# Substitutions in an antibody Fv against a DUF4936 protein

The target was a DUF4936 domain-containing protein from Burkholderiales.

Target sequence: MIDLYIYYQVREEHAPVLQGLVTGMQARLSQEHGVPGQLKRRPGSKDGMLTWMEVYPATPDGFQFALDSAVLDAGLPAWTAGPRHTEIFMDLPPCA

Starting Fv, numbered sequentially along each chain: VH: QITLKESGPTLVKPTQTLTLTCTFSGFSLSASNIEVSWIRQPPGKALEWLASIWGDDYKRNNPSLKSRLTVTKDTSKNQVVLTMTNMDPVDTATYYCARFGLGEGTVIGFDVWGQGTLVTVSS VL: DIQMTQSPSSLSTSVGDRVTITCRASQGIKNFLAWYQQKPGKAPKLLIYAISNLQSGVASRFSGSGSGTDFTFTISSLQPEDVATYFCQQLLASPFTFGQGTKLEIK

A model of the two together, with the target as the first chain:
Amino acid sequence: MIDLYIYYQVREEHAPVLQGLVTGMQARLSQEHGVPGQLKRRPGSKDGMLTWMEVYPATPDGFQFALDSAVLDAGLPAWTAGPRHTEIFMDLPPCA
Amino acid sequence: QITLKESGPTLVKPTQTLTLTCTFSGFSLSASNIEVSWIRQPPGKALEWLASIWGDDYKRNNPSLKSRLTVTKDTSKNQVVLTMTNMDPVDTATYYCARFGLGEGTVIGFDVWGQGTLVTVSS
Amino acid sequence: DIQMTQSPSSLSTSVGDRVTITCRASQGIKNFLAWYQQKPGKAPKLLIYAISNLQSGVASRFSGSGSGTDFTFTISSLQPEDVATYFCQQLLASPFTFGQGTKLEIK
Repeated sequence: MIDLYIYYQVREEHAPVLQGLVTGMQARLSQEHGVPGQLKRRPGSKDGMLTWMEVYPATPDGFQFALDSAVLDAGLPAWTAGPRHTEIFMDLPPCA
Repeated sequence: QITLKESGPTLVKPTQTLTLTCTFSGFSLSASNIEVSWIRQPPGKALEWLASIWGDDYKRNNPSLKSRLTVTKDTSKNQVVLTMTNMDPVDTATYYCARFGLGEGTVIGFDVWGQGTLVTVSS
Repeated sequence: DIQMTQSPSSLSTSVGDRVTITCRASQGIKNFLAWYQQKPGKAPKLLIYAISNLQSGVASRFSGSGSGTDFTFTISSLQPEDVATYFCQQLLASPFTFGQGTKLEIK
């Protein structure tokens, strides 16, 4: 199982609209795929820009495709400042 | 009160570059407080959103025109400038600049418009 | 791109009549919908935003409703000054597309 971490820049003026779009998208993905998304931000801002992070733990196969489609359907590109950056992580193996 | 006015040439030959200027008047605002868009309307046809620019020079372009459009600003002159290359007769339209309005969590839309300027592309 | 389709393309009716114009989006646009009025030779004027909110200074005979992909603009009692072309616009995704317009005339 892989965990997805997606971060991007957000203009402060767009943040209230984008928050509604992302949280709505995450609720739909949770209902459809059972993946409980989180939304976090870096403390503070710089030059009117915020950094946000979406977190999707323990994603099933095909979830990245479903997420990419959901991002477009939710209109997120119109409300973010620049590209989405995806990081992929796995659980470490248990100690033997 | 914010007002906008378009200025520039009204006749352009095919292949030439169009440059249009949107001038704010009534207030000298920080450019970061204003999001301005360019929208065009061919005679008798639908409006088409072209591009937008924020006061800090952040930009968006309509993907169908991305290689032909440049939007810039001059904060000291309260101006936003549209440049559109390789003009063709199909680009004949009235060109508007408009302010994009946002409420807290709510998109309002284009709530302040310039009067528009007709640009004809003809040999 | 999200396509916006208006119906009817033109409408001719009498003063005092109820006018209904519909707008259909090619995909769900939530409440990211605005309605504009445009008189000949003039710039568009915003009437309604977020489906149903009247812009300041807009007469109460104008209203909007709908959800998802299907939206309705209504004039409860047509007045002579309402002769214009009316446009919907989606504001969810770039490019922010407009409907093709509905031309409203008085018989």

All structures and binding effects described here were computed, and would need confirming by experiment.

## The hydrophobic patch around target Trp79

The first mutant combined heavy-chain Arg60Asn and Phe100Tyr with light-chain Phe32Ile and Leu92Ile. In the starting design, which served as the first template, Arg60 hydrogen-bonded to the backbone of target Pro77. The other three residues surrounded target Trp79, and the light-chain pair also touched target Leu21.

Predicted binding was greatly diminished, and no reliable pose emerged. The combination may have disrupted the hydrophobic packing, but no single substitution could be blamed.

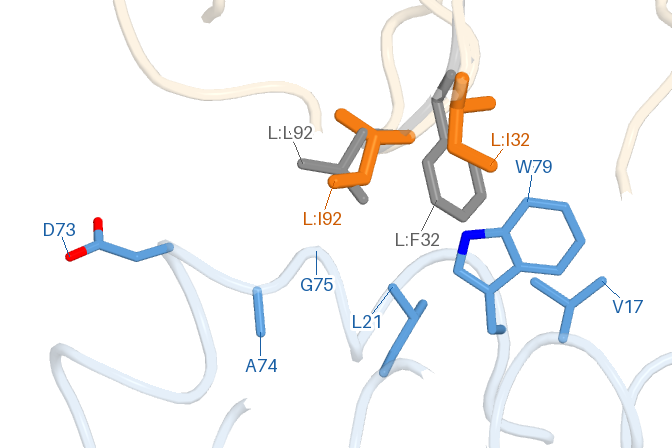
Light-chain Leu92Ile and Phe32Ile are overlaid on the template's pose near target Val17, Leu21 and Trp79, with old side chains gray, new ones orange and target residues blue. The close-ups each come from a single predicted structure, whose polar contacts are dashed; only those that persist from model to model count as bonds in the text.

Heavy-chain Phe100Tyr was next paired with Gly105Phe, both in CDR-H3. Phe100 lay against target Trp79, while Gly105 grazed target Pro16 and Val17. With this pair, the binder was predicted to hold the target less firmly. Its placement was uncertain, leaving open whether the added hydroxyl, the new ring or both were responsible.

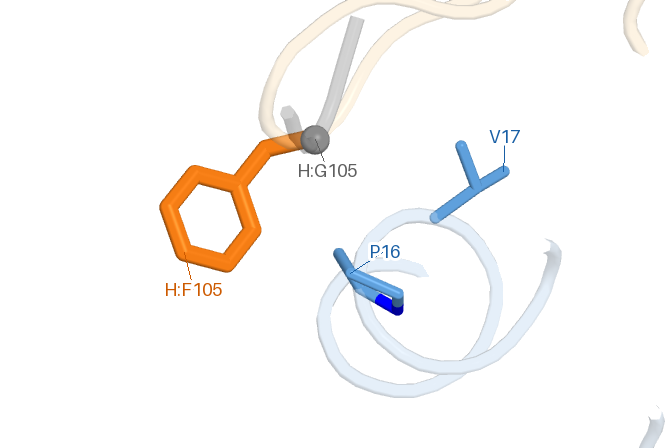
Heavy-chain Gly105Phe is shown beside target Pro16 and Val17.

Light-chain Leu92Gln changed a CDR-L3 residue that nestled against target Leu21, Ala74 and Gly75 and hydrogen-bonded through its backbone to target Trp79. The modelled complex appeared far less stable than the template's. No dependable pose was found, but a polar amide plausibly suited this nonpolar surface less well than leucine.

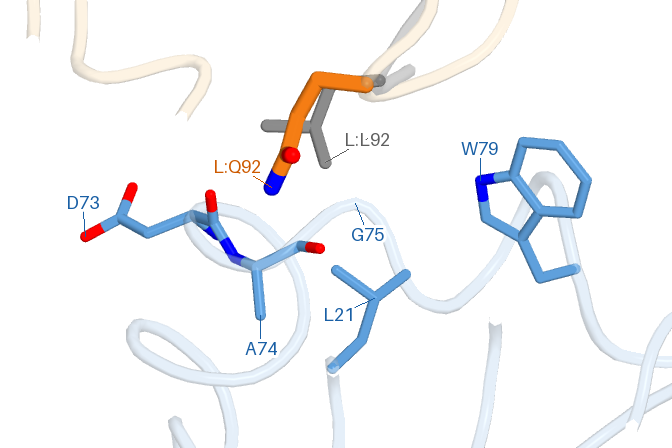
Light-chain Leu92Gln is overlaid on the template's pose among target Leu21, Ala74, Gly75 and Trp79.

Heavy-chain Gly105Trp and Thr106Phe came together with light-chain Gln27Asn and Phe32Val. Phe32 rested on target Val17, Leu21 and Trp79. The heavy-chain pair only skimmed the target around Val17, as Gln27 did at target Asp73.

This set was predicted to underperform the template by a wide margin. Without a trustworthy pose, the effect of a bulkier CDR-H3 could not be separated from the light-chain changes.

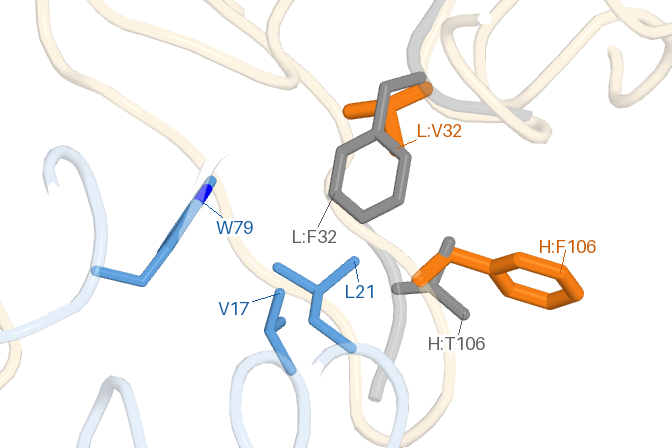
Light-chain Phe32Val and heavy-chain Thr106Phe are overlaid on the template's pose near target Val17, Leu21 and Trp79.

## The heavy-chain loops near target Arg11 and Pro16

Heavy-chain Trp54Leu replaced a CDR-H2 ring that leaned on target Arg11 and His14. Swapping in leucine gave a stronger predicted binder, which became the template. Leu54 kept the contact with target Arg11 but not His14. A smaller hydrophobic side chain may have fitted more easily, although the contacts alone did not explain the gain.

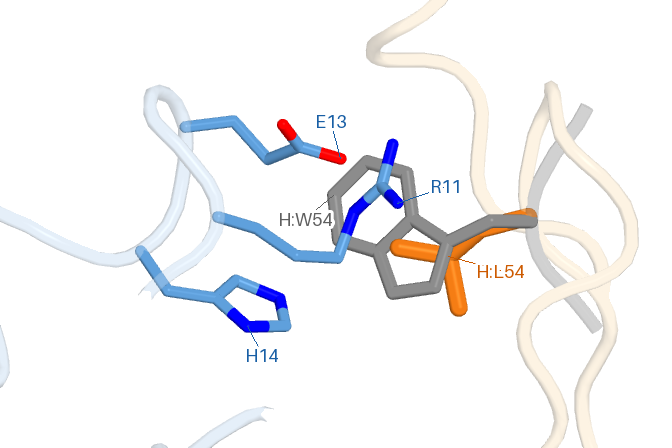
Heavy-chain Trp54Leu is shown with target Arg11, Glu13 and His14.

Heavy-chain Gly105Asp put an acidic side chain where glycine had brushed target Pro16 and Val17. It was predicted to leave binding about unchanged, and was not carried forward. Asp105 settled against target Pro16, and light-chain Ser94 gained contact with target Ala78. These contacts were apparently worth little, or were offset by losing glycine's flexibility.

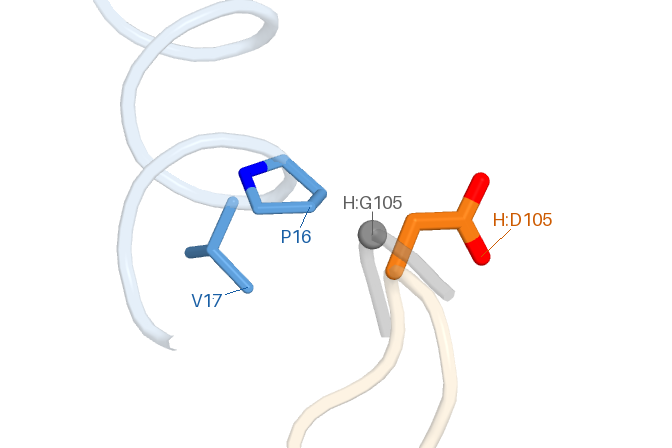
Heavy-chain Gly105Asp is shown beside target Pro16 and Val17.

Heavy-chain Tyr58Lys replaced a CDR-H2 residue that packed against target Arg11 and Ala81 and hydrogen-bonded to the backbone of target Thr80. Computed binding fell sharply, and the mutant could not be placed reliably. Lysine probably could not reproduce the ring's packing, and its positive charge may have been unwelcome near target Arg11.

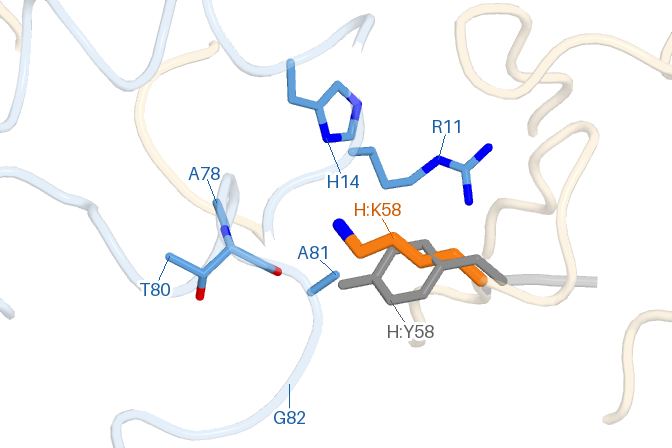
Heavy-chain Tyr58Lys is overlaid on the template's pose near target Arg11, Thr80 and Ala81.

The next mutant carried heavy-chain Leu54Trp, Arg60Leu and Val107Ile with light-chain Leu91Tyr. In the template, Leu54 touched target Arg11, and Arg60 hydrogen-bonded to the backbone of target Ala78. Val107 sat against target Val17 and Trp79, the latter just within reach of Leu91.

The binder was predicted to grip the target less firmly, and it adopted a different pose. Trp54 now met target Gly24, Ala27 and Arg28, Leu60 met target Gln31, Ile107 met target Ala27, and Tyr91 grazed target Ser30. The move suggested that the combination fitted the original site poorly.

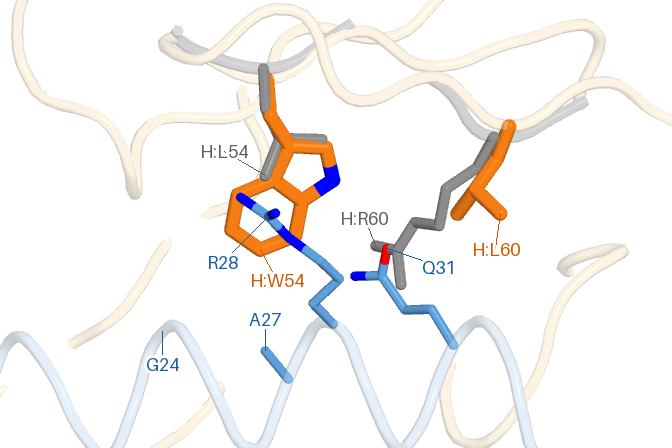
Heavy-chain Leu54Trp and Arg60Leu are shown near target Gly24, Ala27, Arg28 and Gln31, with the template laid onto the mutant's pose.

## The light-chain loops over target Leu21 and Ala78

Light-chain Leu92Gln was tried on the current template, where leucine still contacted target Leu21, Ala74, Gly75 and Trp79. The modelled complex again appeared much less stable.

Gln92 added a hydrogen bond to the backbone of target Ala74 but lost contact with Gly75. Light-chain Gln27 and Lys30 also gained hydrogen bonds to the target backbone, and Ser94 reached target Ala78, while light-chain Phe32 came away from target Trp79. The new hydrogen bonds, which compete with water, apparently could not repay the lost nonpolar packing.

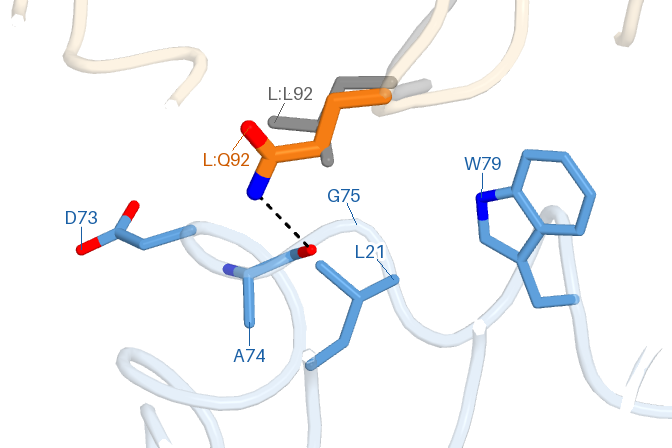
Light-chain Leu92Gln is shown among target Leu21, Asp73, Ala74, Gly75 and Trp79.

Light-chain Phe96Val shortened a CDR-L3 side chain that rested on target Ala78. In the predictions it fell far behind the template, with no convincing pose. Valine may have been too short to reach the target, or to support the neighbouring loops as an aromatic ring could.

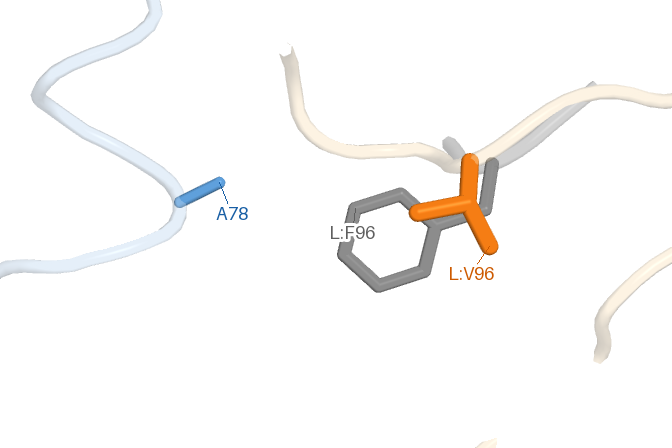
Light-chain Phe96Val is overlaid on the template's pose beside target Ala78.

Light-chain Phe32Asn and Ile51Ala were made together. Phe32, in CDR-L1, covered target Val17, Leu21 and Trp79, whereas Ile51, in CDR-L2, had no consistent target contact. The swap produced a stronger predicted binder, and both substitutions entered the template.

Neither new residue touched the target steadily, and light-chain Lys30 lost target Leu21. However, heavy-chain Glu35 gained a hydrogen bond to target His14, while light-chain Ser94 and Phe96 picked up target Ala78 and Trp79, respectively. The benefit may therefore have come from the interface resettling, with neither substitution individually shown to cause it.

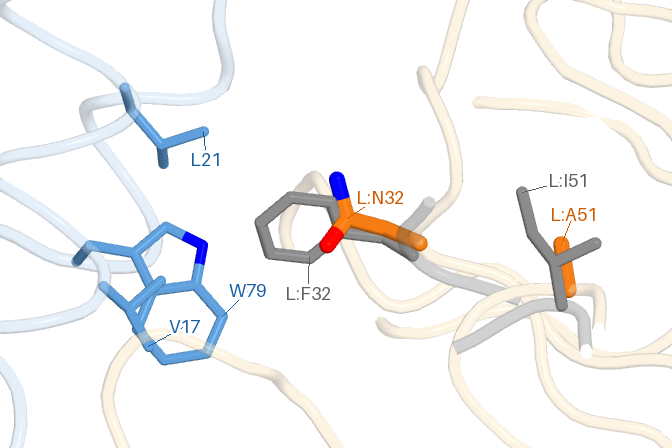
Light-chain Phe32Asn and Ile51Ala are shown with target Val17, Leu21 and Trp79.

## The target helix from Glu12 to Val17

Heavy-chain Gly105Asp was made in this new template, where glycine still only skimmed target Pro16 and Val17. This time it was predicted to weaken binding. Asp105 again lay against target Pro16, and heavy-chain Tyr58 gained contact with target His14. Those contacts did not explain the decline, but the effect of aspartate seemed to depend on the surrounding sequence.

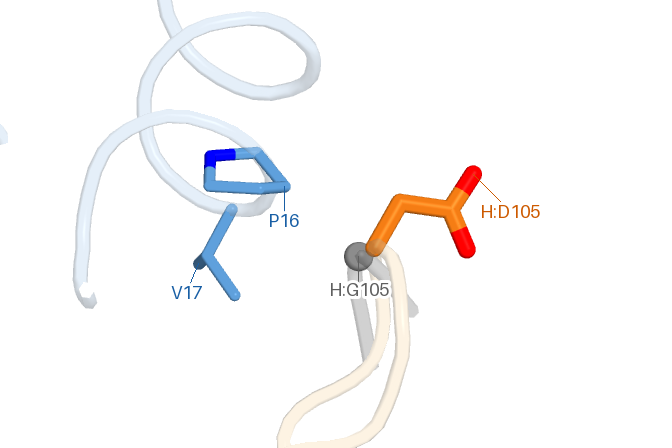
Heavy-chain Gly105Asp is shown next to target Pro16 and Val17.

Heavy-chain Leu54Tyr and Gly105Gln followed. Leu54 by now touched target Arg11 and Glu13, while Gly105 remained at the edge of target Pro16 and Val17. Predicted binding was diminished.

Tyr54 kept target Arg11, lost Glu13 and hydrogen-bonded to target His14, which lost its bond to heavy-chain Glu35. Gln105 met target Pro16. Tyrosine may merely have traded one hydrogen bond for another while adding bulk, although glutamine could also have been responsible.

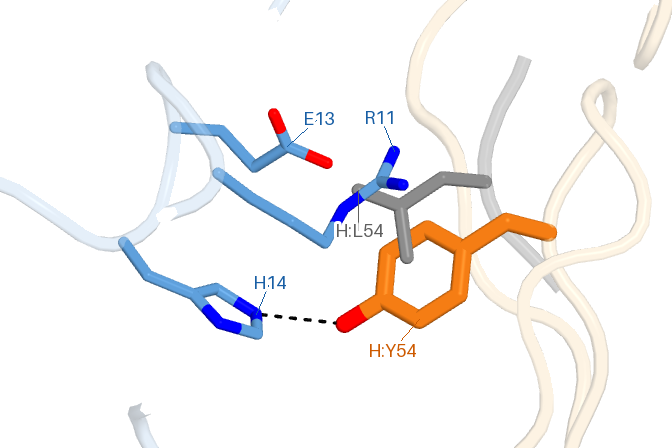
Heavy-chain Leu54Tyr is shown with target Arg11, Glu13 and His14.

Another mutant joined heavy-chain Asn33Lys and Gly105Asp to light-chain Asn32Phe and Ser94Leu. Beforehand, Asn33 in CDR-H1 touched target Glu13, Gly105 grazed target Pro16 and Val17, Ser94 touched target Ala78, and Asn32 had no lasting target contact. With these four, the binder was predicted to hold the target more firmly, and it became the template.

Lys33 kept target Glu13 and formed a salt bridge with target Glu12. Asp105 met target Pro16, Leu94 met target Ala78, and Phe32 again covered target Val17, Leu21 and Trp79. Light-chain Lys30 regained target Leu21, while light-chain Phe96 lost its target contacts. Fuller hydrophobic coverage may have helped, but the gain belonged to the set as a whole.

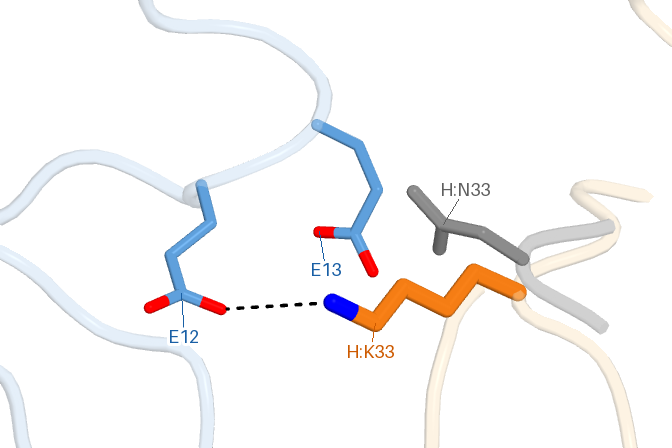
Heavy-chain Asn33Lys is shown beside target Glu12 and Glu13.

## CDR-L3 against target Ala74 and Gly75

Light-chain Leu92Met and Ala93Ser altered adjacent residues. Leu92 held its usual place against target Leu21, Ala74 and Gly75, and Ala93 lightly touched target Ala78. The modelled complex appeared less stable than the template's.

Met92 preserved the backbone hydrogen bond to target Trp79 but lost target Leu21, while Ser93 only brushed target Gly75 and Ala78. As with glutamine, the replacement seemed unable to reproduce all of leucine's packing, though serine may have contributed.

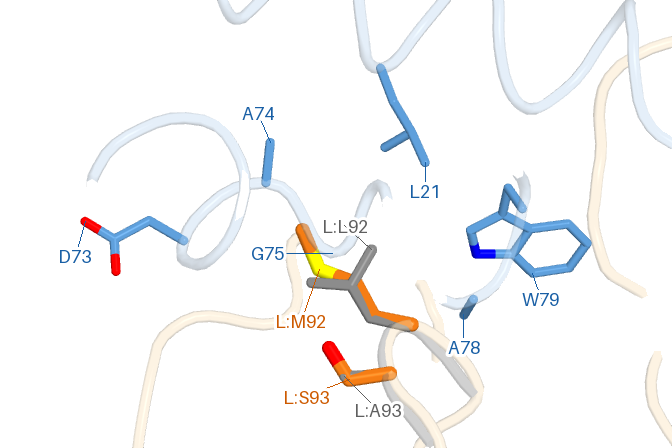
Light-chain Leu92Met and Ala93Ser are shown among target Leu21, Ala74, Gly75, Ala78 and Trp79.

## The charges at target Arg11, Glu12 and Glu13

Heavy-chain Lys33Ile replaced the lysine that paired with target Glu12 and lay against Glu13. The mutant roughly matched the template in predicted binding, and lysine was retained. Ile33 kept the contact with target Glu13 without the salt bridge, suggesting that the charge pair added little or that nonpolar packing made up for it.

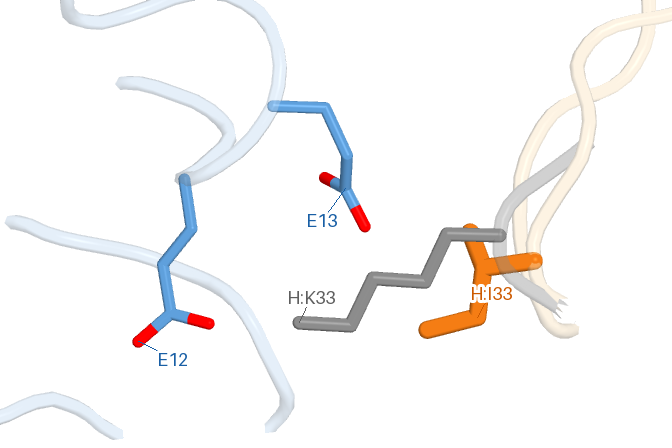
Heavy-chain Lys33Ile is shown beside target Glu12 and Glu13.

Heavy-chain Leu54Lys introduced a charge where leucine touched target Arg11, Glu13 and His14. Swapping in lysine left a far weaker predicted binder.

Lys54 formed a salt bridge with target Glu13 but sat close to the positive target Arg11. Heavy-chain Asp56 gained a salt bridge to that arginine, yet heavy-chain Lys33, Glu35 and Phe100 lost their respective contacts with target Glu13, His14 and Trp79. Repulsion and these wider losses probably outweighed the new charge pairs.

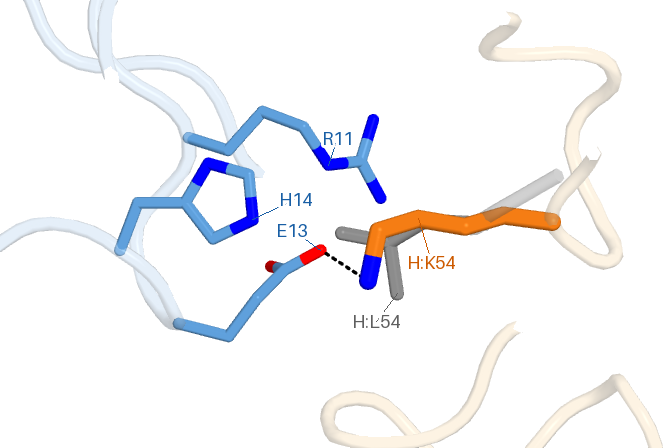
Heavy-chain Leu54Lys is shown with target Arg11, Glu13 and His14.

## The whole interface

The best design overall was the last template, whose predicted binding was far better than that of the starting Fv. It carried heavy-chain Asn33Lys, Trp54Leu and Gly105Asp with light-chain Ile51Ala and Ser94Leu. Light-chain position 32 had returned to phenylalanine.

Final sequence: VH: QITLKESGPTLVKPTQTLTLTCTFSGFSLSASKIEVSWIRQPPGKALEWLASILGDDYKRNNPSLKSRLTVTKDTSKNQVVLTMTNMDPVDTATYYCARFGLGEDTVIGFDVWGQGTLVTVSS VL: DIQMTQSPSSLSTSVGDRVTITCRASQGIKNFLAWYQQKPGKAPKLLIYAASNLQSGVASRFSGSGSGTDFTFTISSLQPEDVATYFCQQLLALPFTFGQGTKLEIK

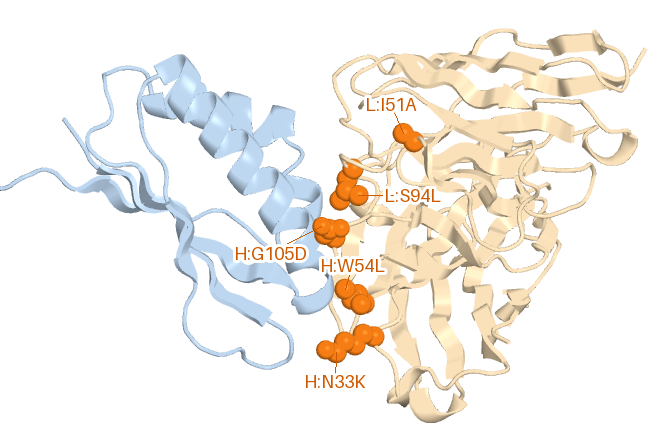
The final complex is shown with the target pale blue, the binder pale orange and the side chains that differ from the start as orange spheres.

The predictions favored a hydrophobic cover over target Val17, Leu21 and Trp79, supplied by heavy-chain Phe100, Leu102 and Val107 and light-chain Phe32 and Leu92. Leucine at light-chain 92 had the clearest support, whereas Phe32 was absent from one improved mutant. Light-chain 96 favored phenylalanine over valine, even though its ring no longer touched the target in the final model.

Near target Arg11, the predictions favored a compact, uncharged leucine at heavy-chain 54 and tyrosine at heavy-chain 58. Heavy-chain Glu35 and Arg60 supplied hydrogen bonds to target His14 and the Ala78 backbone, though neither was tested alone. Heavy-chain 33 accepted lysine or isoleucine, and aspartate at heavy-chain 105 brought no benefit by itself.

The choices most clearly disfavored were lysine beside target Arg11, glutamine at light-chain 92 and valine at light-chain 96. On this surface, the predictions favored keeping close nonpolar packing over trading it for extra hydrogen bonds or salt bridges.